The binder covers a largely hydrophobic surface on its target, made of an exposed β-strand and the loops and helices around it. The target is a YbaK/aminoacyl-tRNA synthetase-associated domain-containing protein from Nitriliruptoria, or possibly one domain of it.

Target: MDPRFANTAAFCAEYGYTMGQSANCILVVAKTGPPAYSANLVQATRRLDVNRTVRRLMGVRKASFASPEETVEVTGMLTDGVTPFGLPDALPIHIDEPILDLDQVIVGGGSRALKILVDPEVFARMPGVKVVAELSRPGAA

Starting minibinder, 65 residues: MSERFSFRPGKNKIIIFAGDNEIHIEFDPDNPGKKIPVTFRRGRERREEILSYEEAIELLRRLIA

This is the structural model for those sequences.
Amino acid sequence: MDPRFANTAAFCAEYGYTMGQSANCILVVAKTGPPAYSANLVQATRRLDVNRTVRRLMGVRKASFASPEETVEVTGMLTDGVTPFGLPDALPIHIDEPILDLDQVIVGGGSRALKILVDPEVFARMPGVKVVAELSRPGAA
Amino acid sequence: MSERFSFRPGKNKIIIFAGDNEIHIEFDPDNPGKKIPVTFRRGRERREEILSYEEAIELLRRLIA
């Protein structure tokens, strides 16, 4: 089991939230062309569609998950704590459309020690954010 | 202001969970100039502060950064 998933599951169980209310913010790097990154917010129960949707959004022929080292370098945050709040202005942020249907969503707080519960409407008000259909695919049960 | 991101929350509540601590921030953008209630909770203990919009954003920035 992914340690990030287990940490989120423990939090949800303790506070009475569901895993569908939790979202992971995942950094993706372009593997072709000039170095470029994007941050991608998807529910913890779903899988980020890097090879189709993110790649296409970034306008490159190949993209992959950023390494932990790249993630810290670009965001100042550990991979298991990345948050959409306070990311660099030049970093594109993609929000999976189903997240906006939630009353409240749980995201990381920039470190492993923090969780943030918030109305997802706030993300639509952040500069540099794009709401994307089919950013994710269903995760394995 | 924030060196990483401009943040403009809607009419909602943000709750930050940090160990046994909870910080509840209640933004209301429909009331320009209205102070922001911030509640600090630790178990059964709580205290409330009233912050300006700028102070509340700075608090979020410090907690996240």
């Amino acid at each position: 089991m992914d340690p990030r998933f287990a940490n989120t599951a423990a939090f949800c169980a303790e506070y009475g939230y569901t895993m569908g209310q939790s979202a992971n913010c995942i950094l993706v790097v372009a593997k072709t062309g000039p170095p470029a990154y994007s941050a991608n917010l998807v529910q913890a129960t779903r899988r980020l569609d890097v090879n189709r949707t993110v790649r296409r959004l970034m306008g490159v022929r190949k993209a992959s998950f950023a390494s932990p080292e790249e993630t810290v370098e670009v965001t100042g945050m550990l991979t298991d704590g990345v948050t959409p709040f306070g990311l660099p202005d030049a970093l594109p942020i993609h929000i999976d459309e189903p997240i906006l249907d939630l009353d409240q969503v749980i995201v990381g707080g920039g470190s492993r020690a923090l969780k943030i519960l918030v109305d997802p409407e706030v993300f639509a008000r952040m500069p540099g954010v794009k709401v994307v259909a089919e950013l994710s695919r269903p995760g394995a049960a | 202001m924030s060196e990483r991101f401009s943040f403009r929350p809607g009419k909602n509540k943000i709750i930050i969970f940090a160990g046994d601590n909870e910080i509840h921030i209640e933004f209301d953008p429909d009331n320009p100039g209205k102070k922001i209630p911030v509640t600090f909770r630790r178990g059964r203990e709580r205290r409330e502060e009233i912050l300006s919009y700028e102070e509340a954003i700075e608090l979020l920035r410090r907690l996240i950064a």

At the start, binder Ile15 and Phe17 form backbone hydrogen bonds with target Leu117 and Lys115, while binder Phe7 and Ile64 lie against target Phe85. All structures and binding effects here, however plausible, are computed rather than measured. Each mutant carries edits to the reference, the best binder so far, and is judged against it.

## Mutant 1

Does p.Lys13Tyr affect binding to the target?

Prediction: It seems to, and binding weakens sharply. Loop residue Lys13 only grazes target Leu117, Val118 and Asp119, yet with tyrosine the binder cannot be placed reliably. A bulky ring may suit this loop poorly.

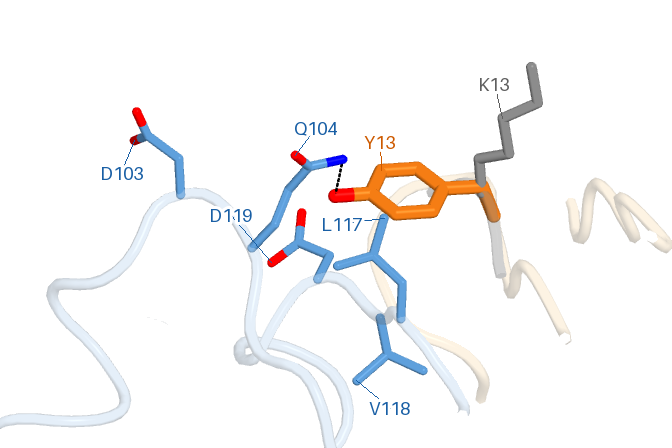
The p.Lys13Tyr site, with the old side chain gray, the new one orange, and target Gln104, Leu117, Val118 and Asp119 blue. These views use one predicted model apiece and draw its polar contacts as dashes; some don't hold up in repeat predictions, and the text doesn't count them.

## Mutant 2

Would p.Gly10Ala outcompete the reference?

Prediction: No, it would plausibly lose. Either loop residue just brushes target Arg125, and binder Ile64 gains contact with target Gly109, so the contacts do not explain the decline.

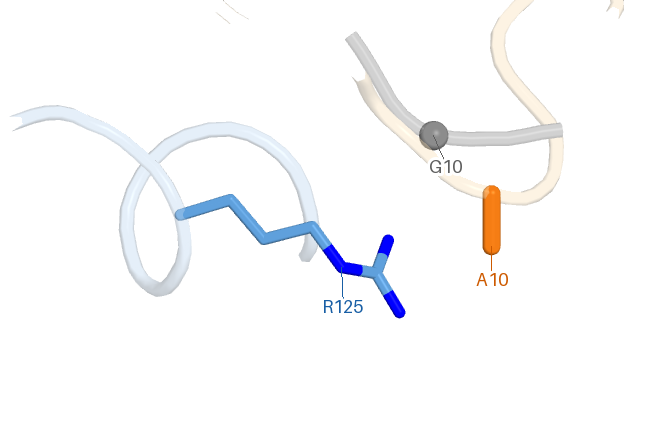
The p.Gly10Ala site beside target Arg125.

## Mutant 3

What does p.Arg4Met/p.Ser6Asn do to binding?

Prediction: It weakens binding greatly. Arg4 skims the target's Gly86–Asp89 loop, whereas Met4 settles on target Phe85. Asn6 lacks serine's packing against target Pro127, and binder Phe5 and Phe7 lose target Gly86 and Phe85, respectively. The binder's loop seems to rearrange, and either edit could be responsible.

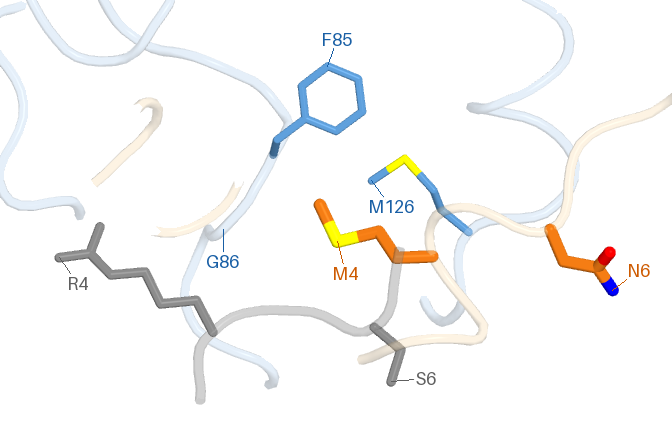
The p.Arg4Met/p.Ser6Asn sites with target Phe85, Gly86 and Met126, the old binder superposed on the new pose.

## Mutant 4

How does p.Leu63Ile/p.Ile64Phe change binding?

Prediction: It impairs binding severely. In the reference, helix residue Leu63 is peripheral, while Ile64 rests on target Phe85 and Ile116. The mutant has no dependable bound arrangement. Both edits stay hydrophobic, which suggests that shape matters here.

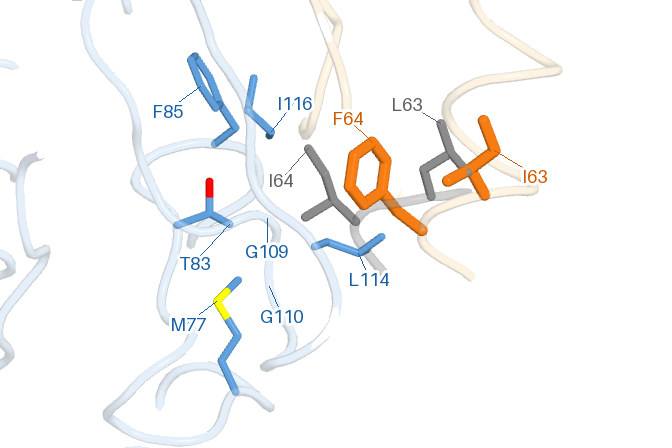
The p.Leu63Ile/p.Ile64Phe sites near target Phe85, Gly109, Leu114 and Ile116.

## Mutant 5

How does p.Arg4Thr fare against the reference?

Prediction: It fares far worse. Arg4 makes only light contact with the target's Gly86–Asp89 loop, but threonine yields no trustworthy complex. Arginine's reach and charge may matter near that aspartate, which would also fit the poor result of the mutant containing Met4.

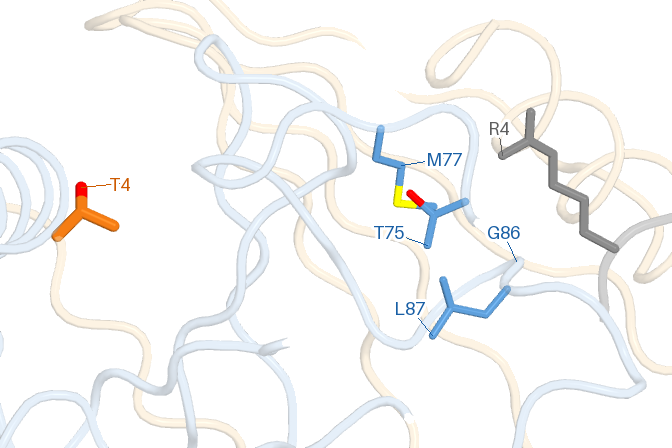
The p.Arg4Thr mutant laid onto the earlier pose, near target Thr75, Met77, Gly86 and Leu87.

## Mutant 6

Would you expect p.Asn12Arg to help the binder engage?

Prediction: No, it should hinder engagement. Loop residue Asn12 sits against target Asp119, which arginine hardly touches despite its opposite charge. Binder Arg8 gains a salt bridge to target Glu121, but binder Phe7 loses target Phe85. The lost packing may outweigh the new charge pair.

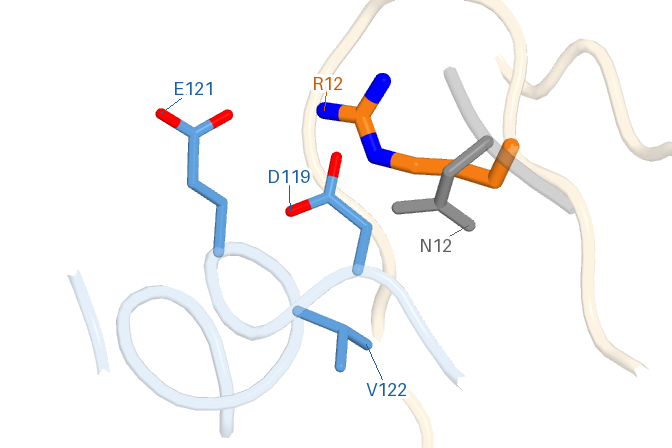
The p.Asn12Arg site with target Asp119, Glu121 and Val122.

## Mutant 7

Does p.Met1Gln/p.Glu3Asn affect binding?

Prediction: It seems to, and binding improves, making this the reference. Position 1 has no lasting target contact before or after. Glu3 has none either, but Asn3 lightly meets target Asp89. Removing a negative charge may ease that approach, though neither edit is tested alone.

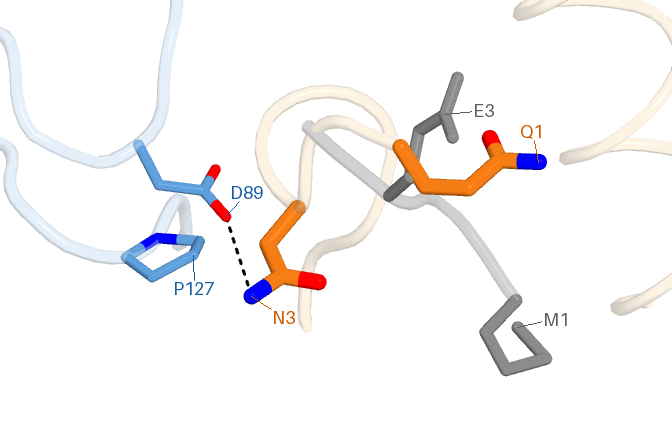
The p.Met1Gln/p.Glu3Asn sites with target Asp89 and Pro127, the old binder superposed on the new pose.

## Mutant 8

Would p.Phe7Leu/p.Lys13Leu outcompete the reference?

Prediction: No, it would plausibly lose by a wide margin. Phe7 lies against target Phe85, Val122 and Arg125, whereas the smaller Leu7 holds no steady contact. Position 13 stays marginal. Losing the ring's packing is a possible cause, but the two edits are not separated.

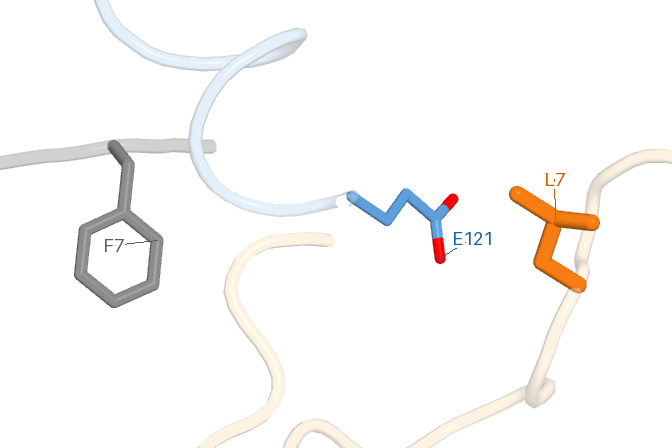
The p.Phe7Leu site with target Glu121, the old binder superposed on the new pose.

## Mutant 9

What does p.Pro9Gly do to binding?

Prediction: It strengthens binding, and the edit is kept. Both residues merely graze target Arg125, but binder Arg4 and Ser6 now meet target Met126, and binder Ile14 meets target Ile116. Replacing rigid proline with flexible glycine may let the loop settle closer.

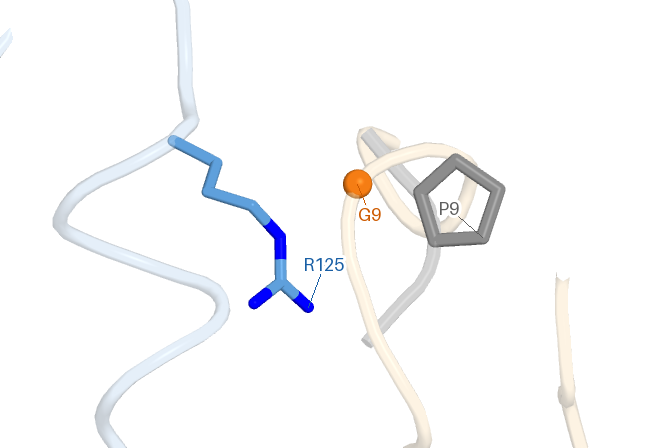
The p.Pro9Gly site beside target Arg125.

## Mutant 10

How does p.Ser6Phe change binding?

Prediction: It impairs binding. Ser6 fits against target Arg125 and Met126, while phenylalanine only skims target Arg125 and Pro127. Binder Ile14 also loses target Ile116. The ring may be too large to sit where serine does.

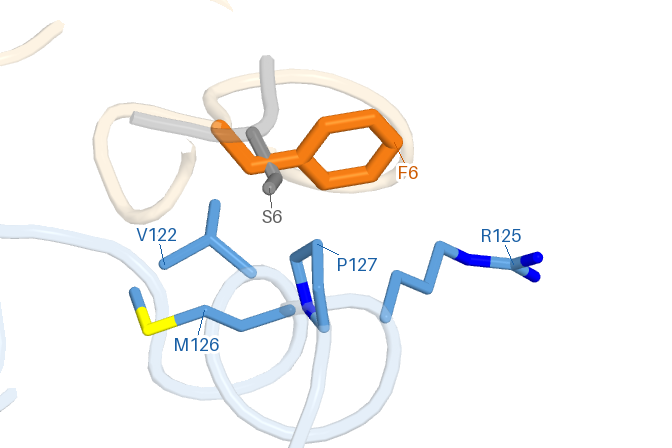
The p.Ser6Phe site with target Val122, Arg125, Met126 and Pro127.

## Mutant 11

How does p.Lys13Val/p.Ile64Phe fare against the reference?

Prediction: It fares much worse. Position 13 remains peripheral, and Phe64 keeps isoleucine's contacts with target Phe85 and Ile116 while adding Gly109. Elsewhere, the binder gains backbone hydrogen bonds to target Arg125, but its Asn3 loses packing and a hydrogen bond with target Asp89. That loss may contribute, though it cannot be traced to either edit.

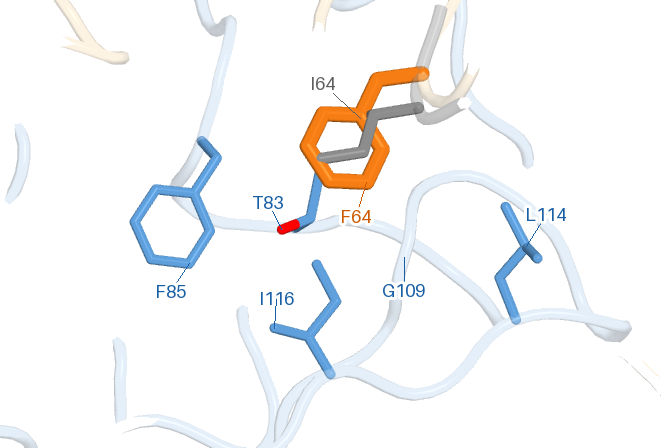
The p.Ile64Phe site with target Thr83, Phe85, Gly109 and Ile116.

## Mutant 12

Would you expect p.Asn3Arg/p.Phe17Lys to help the binder engage?

Prediction: No, it should hinder engagement badly. In the reference, Asn3 hydrogen-bonds to target Asp89, and strand residue Phe17 nestles against target Phe11, Tyr15 and Lys115. No reliable complex emerges for the mutant. Lysine probably suits those aromatic and positive neighbours poorly, though the Asn3 edit may also hurt.

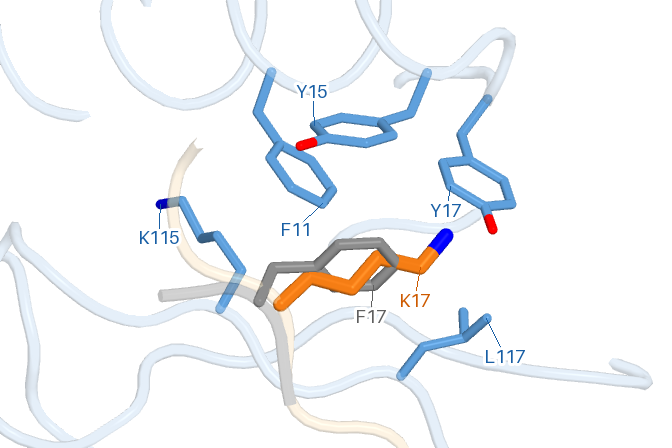
The p.Phe17Lys site, with the mutant laid onto the earlier pose, near target Phe11, Tyr15, Tyr17 and Lys115.

## Mutant 13

Does p.Phe7Ile/p.Phe17Trp affect binding?

Prediction: It seems to, and binding weakens drastically. Phe7 contacts target Phe85 and Val122, and Phe17 contacts target Phe11 and Tyr15. With both replaced, the binder's placement is uncertain. Isoleucine may reach too little, tryptophan may crowd its site, or both.

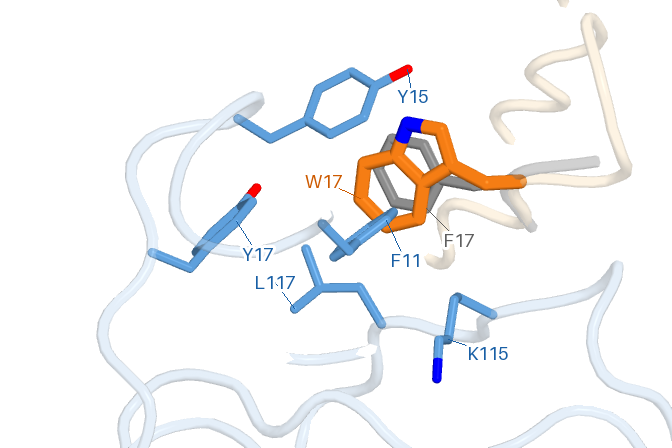
The p.Phe17Trp site with target Phe11, Tyr15, Tyr17 and Lys115.

## Mutant 14

Would p.Ala18Asp outcompete the reference?

Prediction: Yes, plausibly it would, and it becomes the reference. Strand residue Ala18 scarcely reaches target Ala113 and Leu114, whereas aspartate packs against that leucine. Binder Ser6 loses target Met126. With no salt bridge appearing, the benefit may come from the longer side chain.

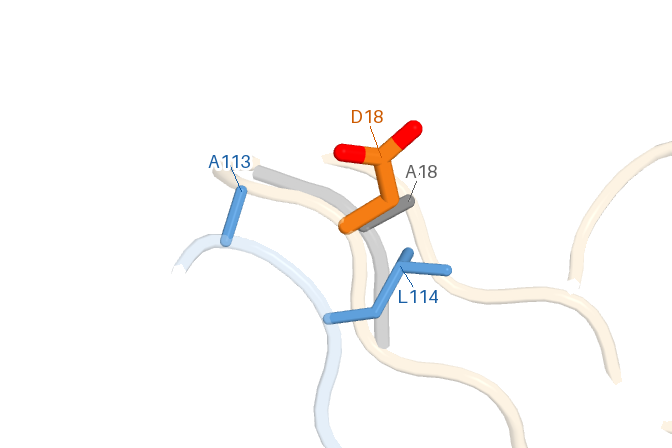
The p.Ala18Asp site beside target Ala113 and Leu114.

## Mutant 15

What does p.Ser2Arg do to binding?

Prediction: It weakens binding greatly. Ser2 tucks against target Gly86 and hydrogen-bonds to the backbone of target Leu87, while arginine makes only glancing contacts. Binder Asn12 also loses packing and a hydrogen bond with target Asp119. A small polar residue seems to fit best so near the target backbone.

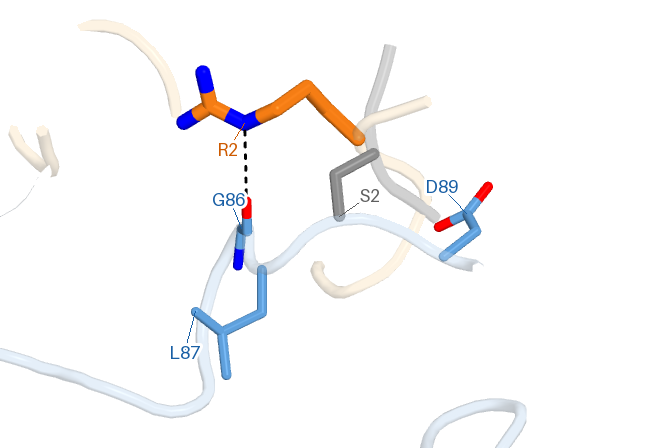
The p.Ser2Arg site with target Gly86, Leu87 and Asp89.

## Mutant 16

How does p.Ile57Lys/p.Leu60Phe change binding?

Prediction: It impairs binding severely. Neither original helix residue steadily touches the target, nor does Lys57. Phe60 reaches target Phe85 and Ile116, but binder Phe5 loses target Phe85 and binder Arg4 loses target Met126. The ring may displace existing contacts, or lysine may disturb the binder's fold.

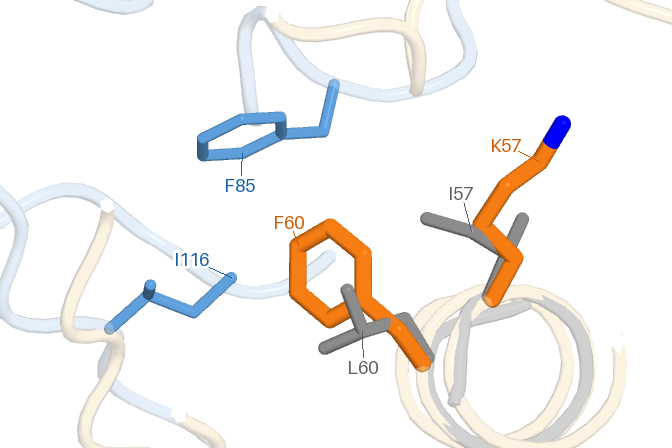
The p.Ile57Lys/p.Leu60Phe sites with target Phe85 and Ile116.

## Mutant 17

How does p.Phe5Ile/p.Leu60Phe fare against the reference?

Prediction: It fares far worse. Phe60 again reaches target Phe85 and Ile116, while position 5 keeps target Gly86 but loses Phe85. New hydrogen bonds form elsewhere, though binder Asn3 loses one to target Asp89. Both Phe60 mutants do poorly, which casts suspicion on that edit without isolating it.

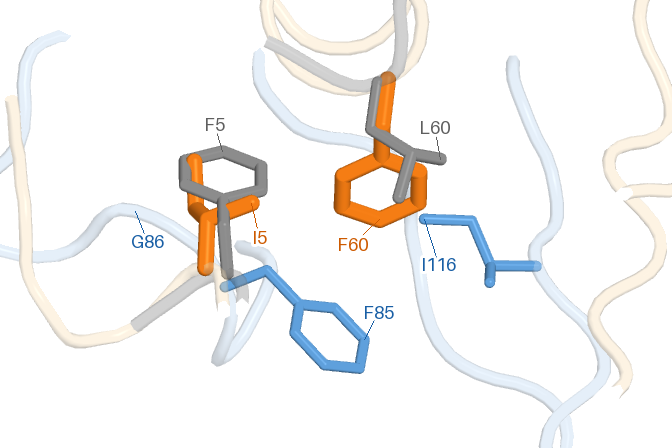
The p.Phe5Ile/p.Leu60Phe sites with target Phe85, Gly86 and Ile116.

## Mutant 18

Would you expect p.Gly10Ala/p.Lys13Pro to help the binder engage?

Prediction: Yes, it should help, and both edits are kept. Position 10 shifts its light contact from target Arg125 to Asp119 and Val122. Unlike Lys13, Pro13 forms a backbone hydrogen bond to target Gln104, and binder Lys11 gains one to target Asp119, although binder Phe7 leaves target Phe85 and Val122. Proline may hold the loop in a favorable shape. Since p.Gly10Ala alone hurts an earlier reference, the gain may come from proline or from the combination.

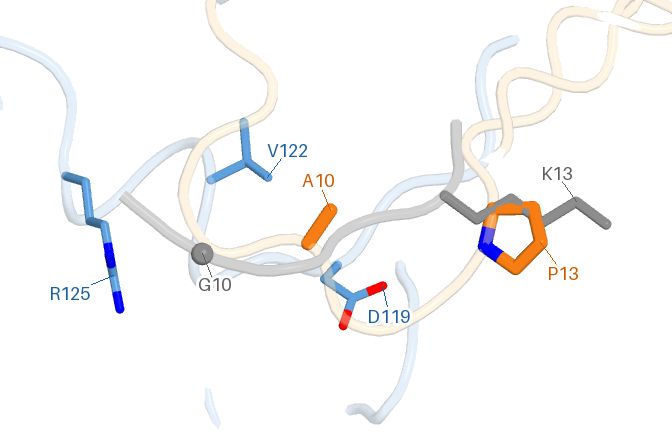
The p.Gly10Ala/p.Lys13Pro sites with target Asp119, Val122 and Arg125.

## Mutant 19

Does p.Ile16Lys affect binding?

Prediction: It seems to, and binding weakens sharply. Strand residue Ile16 spans target Leu114 and Ile116, while lysine keeps only the leucine. Binder Phe7 regains target Phe85, but binder Leu60 loses it. A charged side chain is probably costly on this hydrophobic patch.

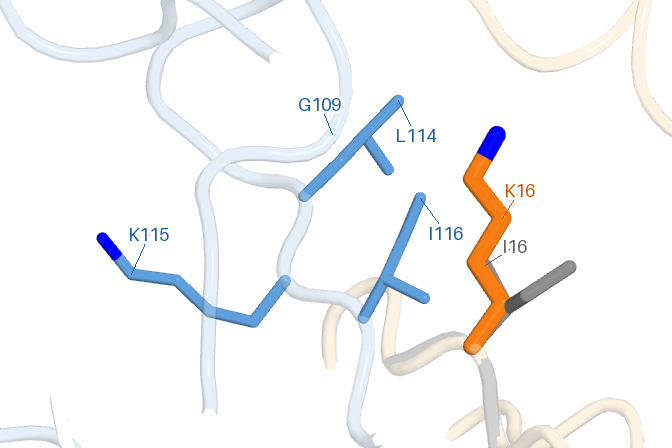
The p.Ile16Lys site with target Gly109, Leu114, Lys115 and Ile116.

## What the predictions favor

The best design is mutant 18: QSNRFSFRGAKNPIIIFDGDNEIHIEFDPDNPGKKIPVTFRRGRERREEILSYEEAIELLRRLIA

It carries p.Met1Gln/p.Glu3Asn/p.Pro9Gly/p.Gly10Ala/p.Lys13Pro/p.Ala18Asp and is predicted to bind far better than the start, with a confidently modelled interface.

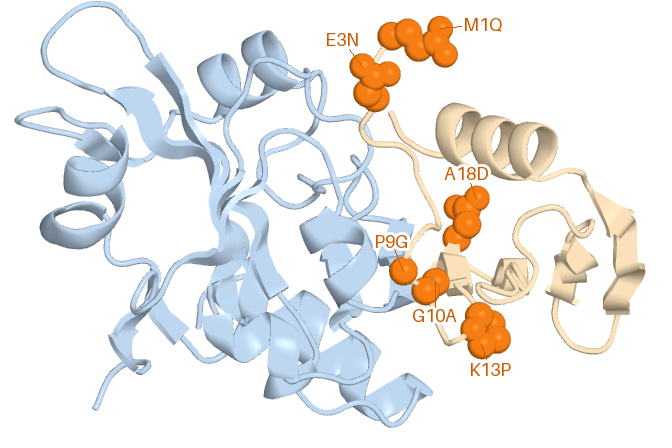
The whole final complex, with the target pale blue, the binder pale orange, and side chains that differ from the start as orange spheres.

The predictions favor a binder strand that pairs with target Lys115 and Leu117 and presents hydrophobic side chains at positions 14 to 17. Binder Ile16 covers target Leu114 and Ile116, Phe17 meets the target's aromatic Phe11, Tyr15 and Tyr17, and Asp18 extends the packing.

Along the target's Gly86–Asp89 loop, they favor small, neutral hydrogen-bonding residues at binder positions 2 and 3, and arginine at 4, which ends up bonding to the target backbone. Binder Phe5, Leu60 and Ile64 surround target Phe85. The connecting loop does best with glycine at 9 and with alanine at 10 paired with proline at 13, apparently for the shape they allow.

The predictions argue against bulky replacements at positions 2, 6 and 12, tyrosine at 13, losing Arg4, and lysine in the hydrophobic strand. Larger aromatics at 17, 60 and 64, and replacements for Phe5 or Phe7, also look unpromising, though each is tested only alongside another edit.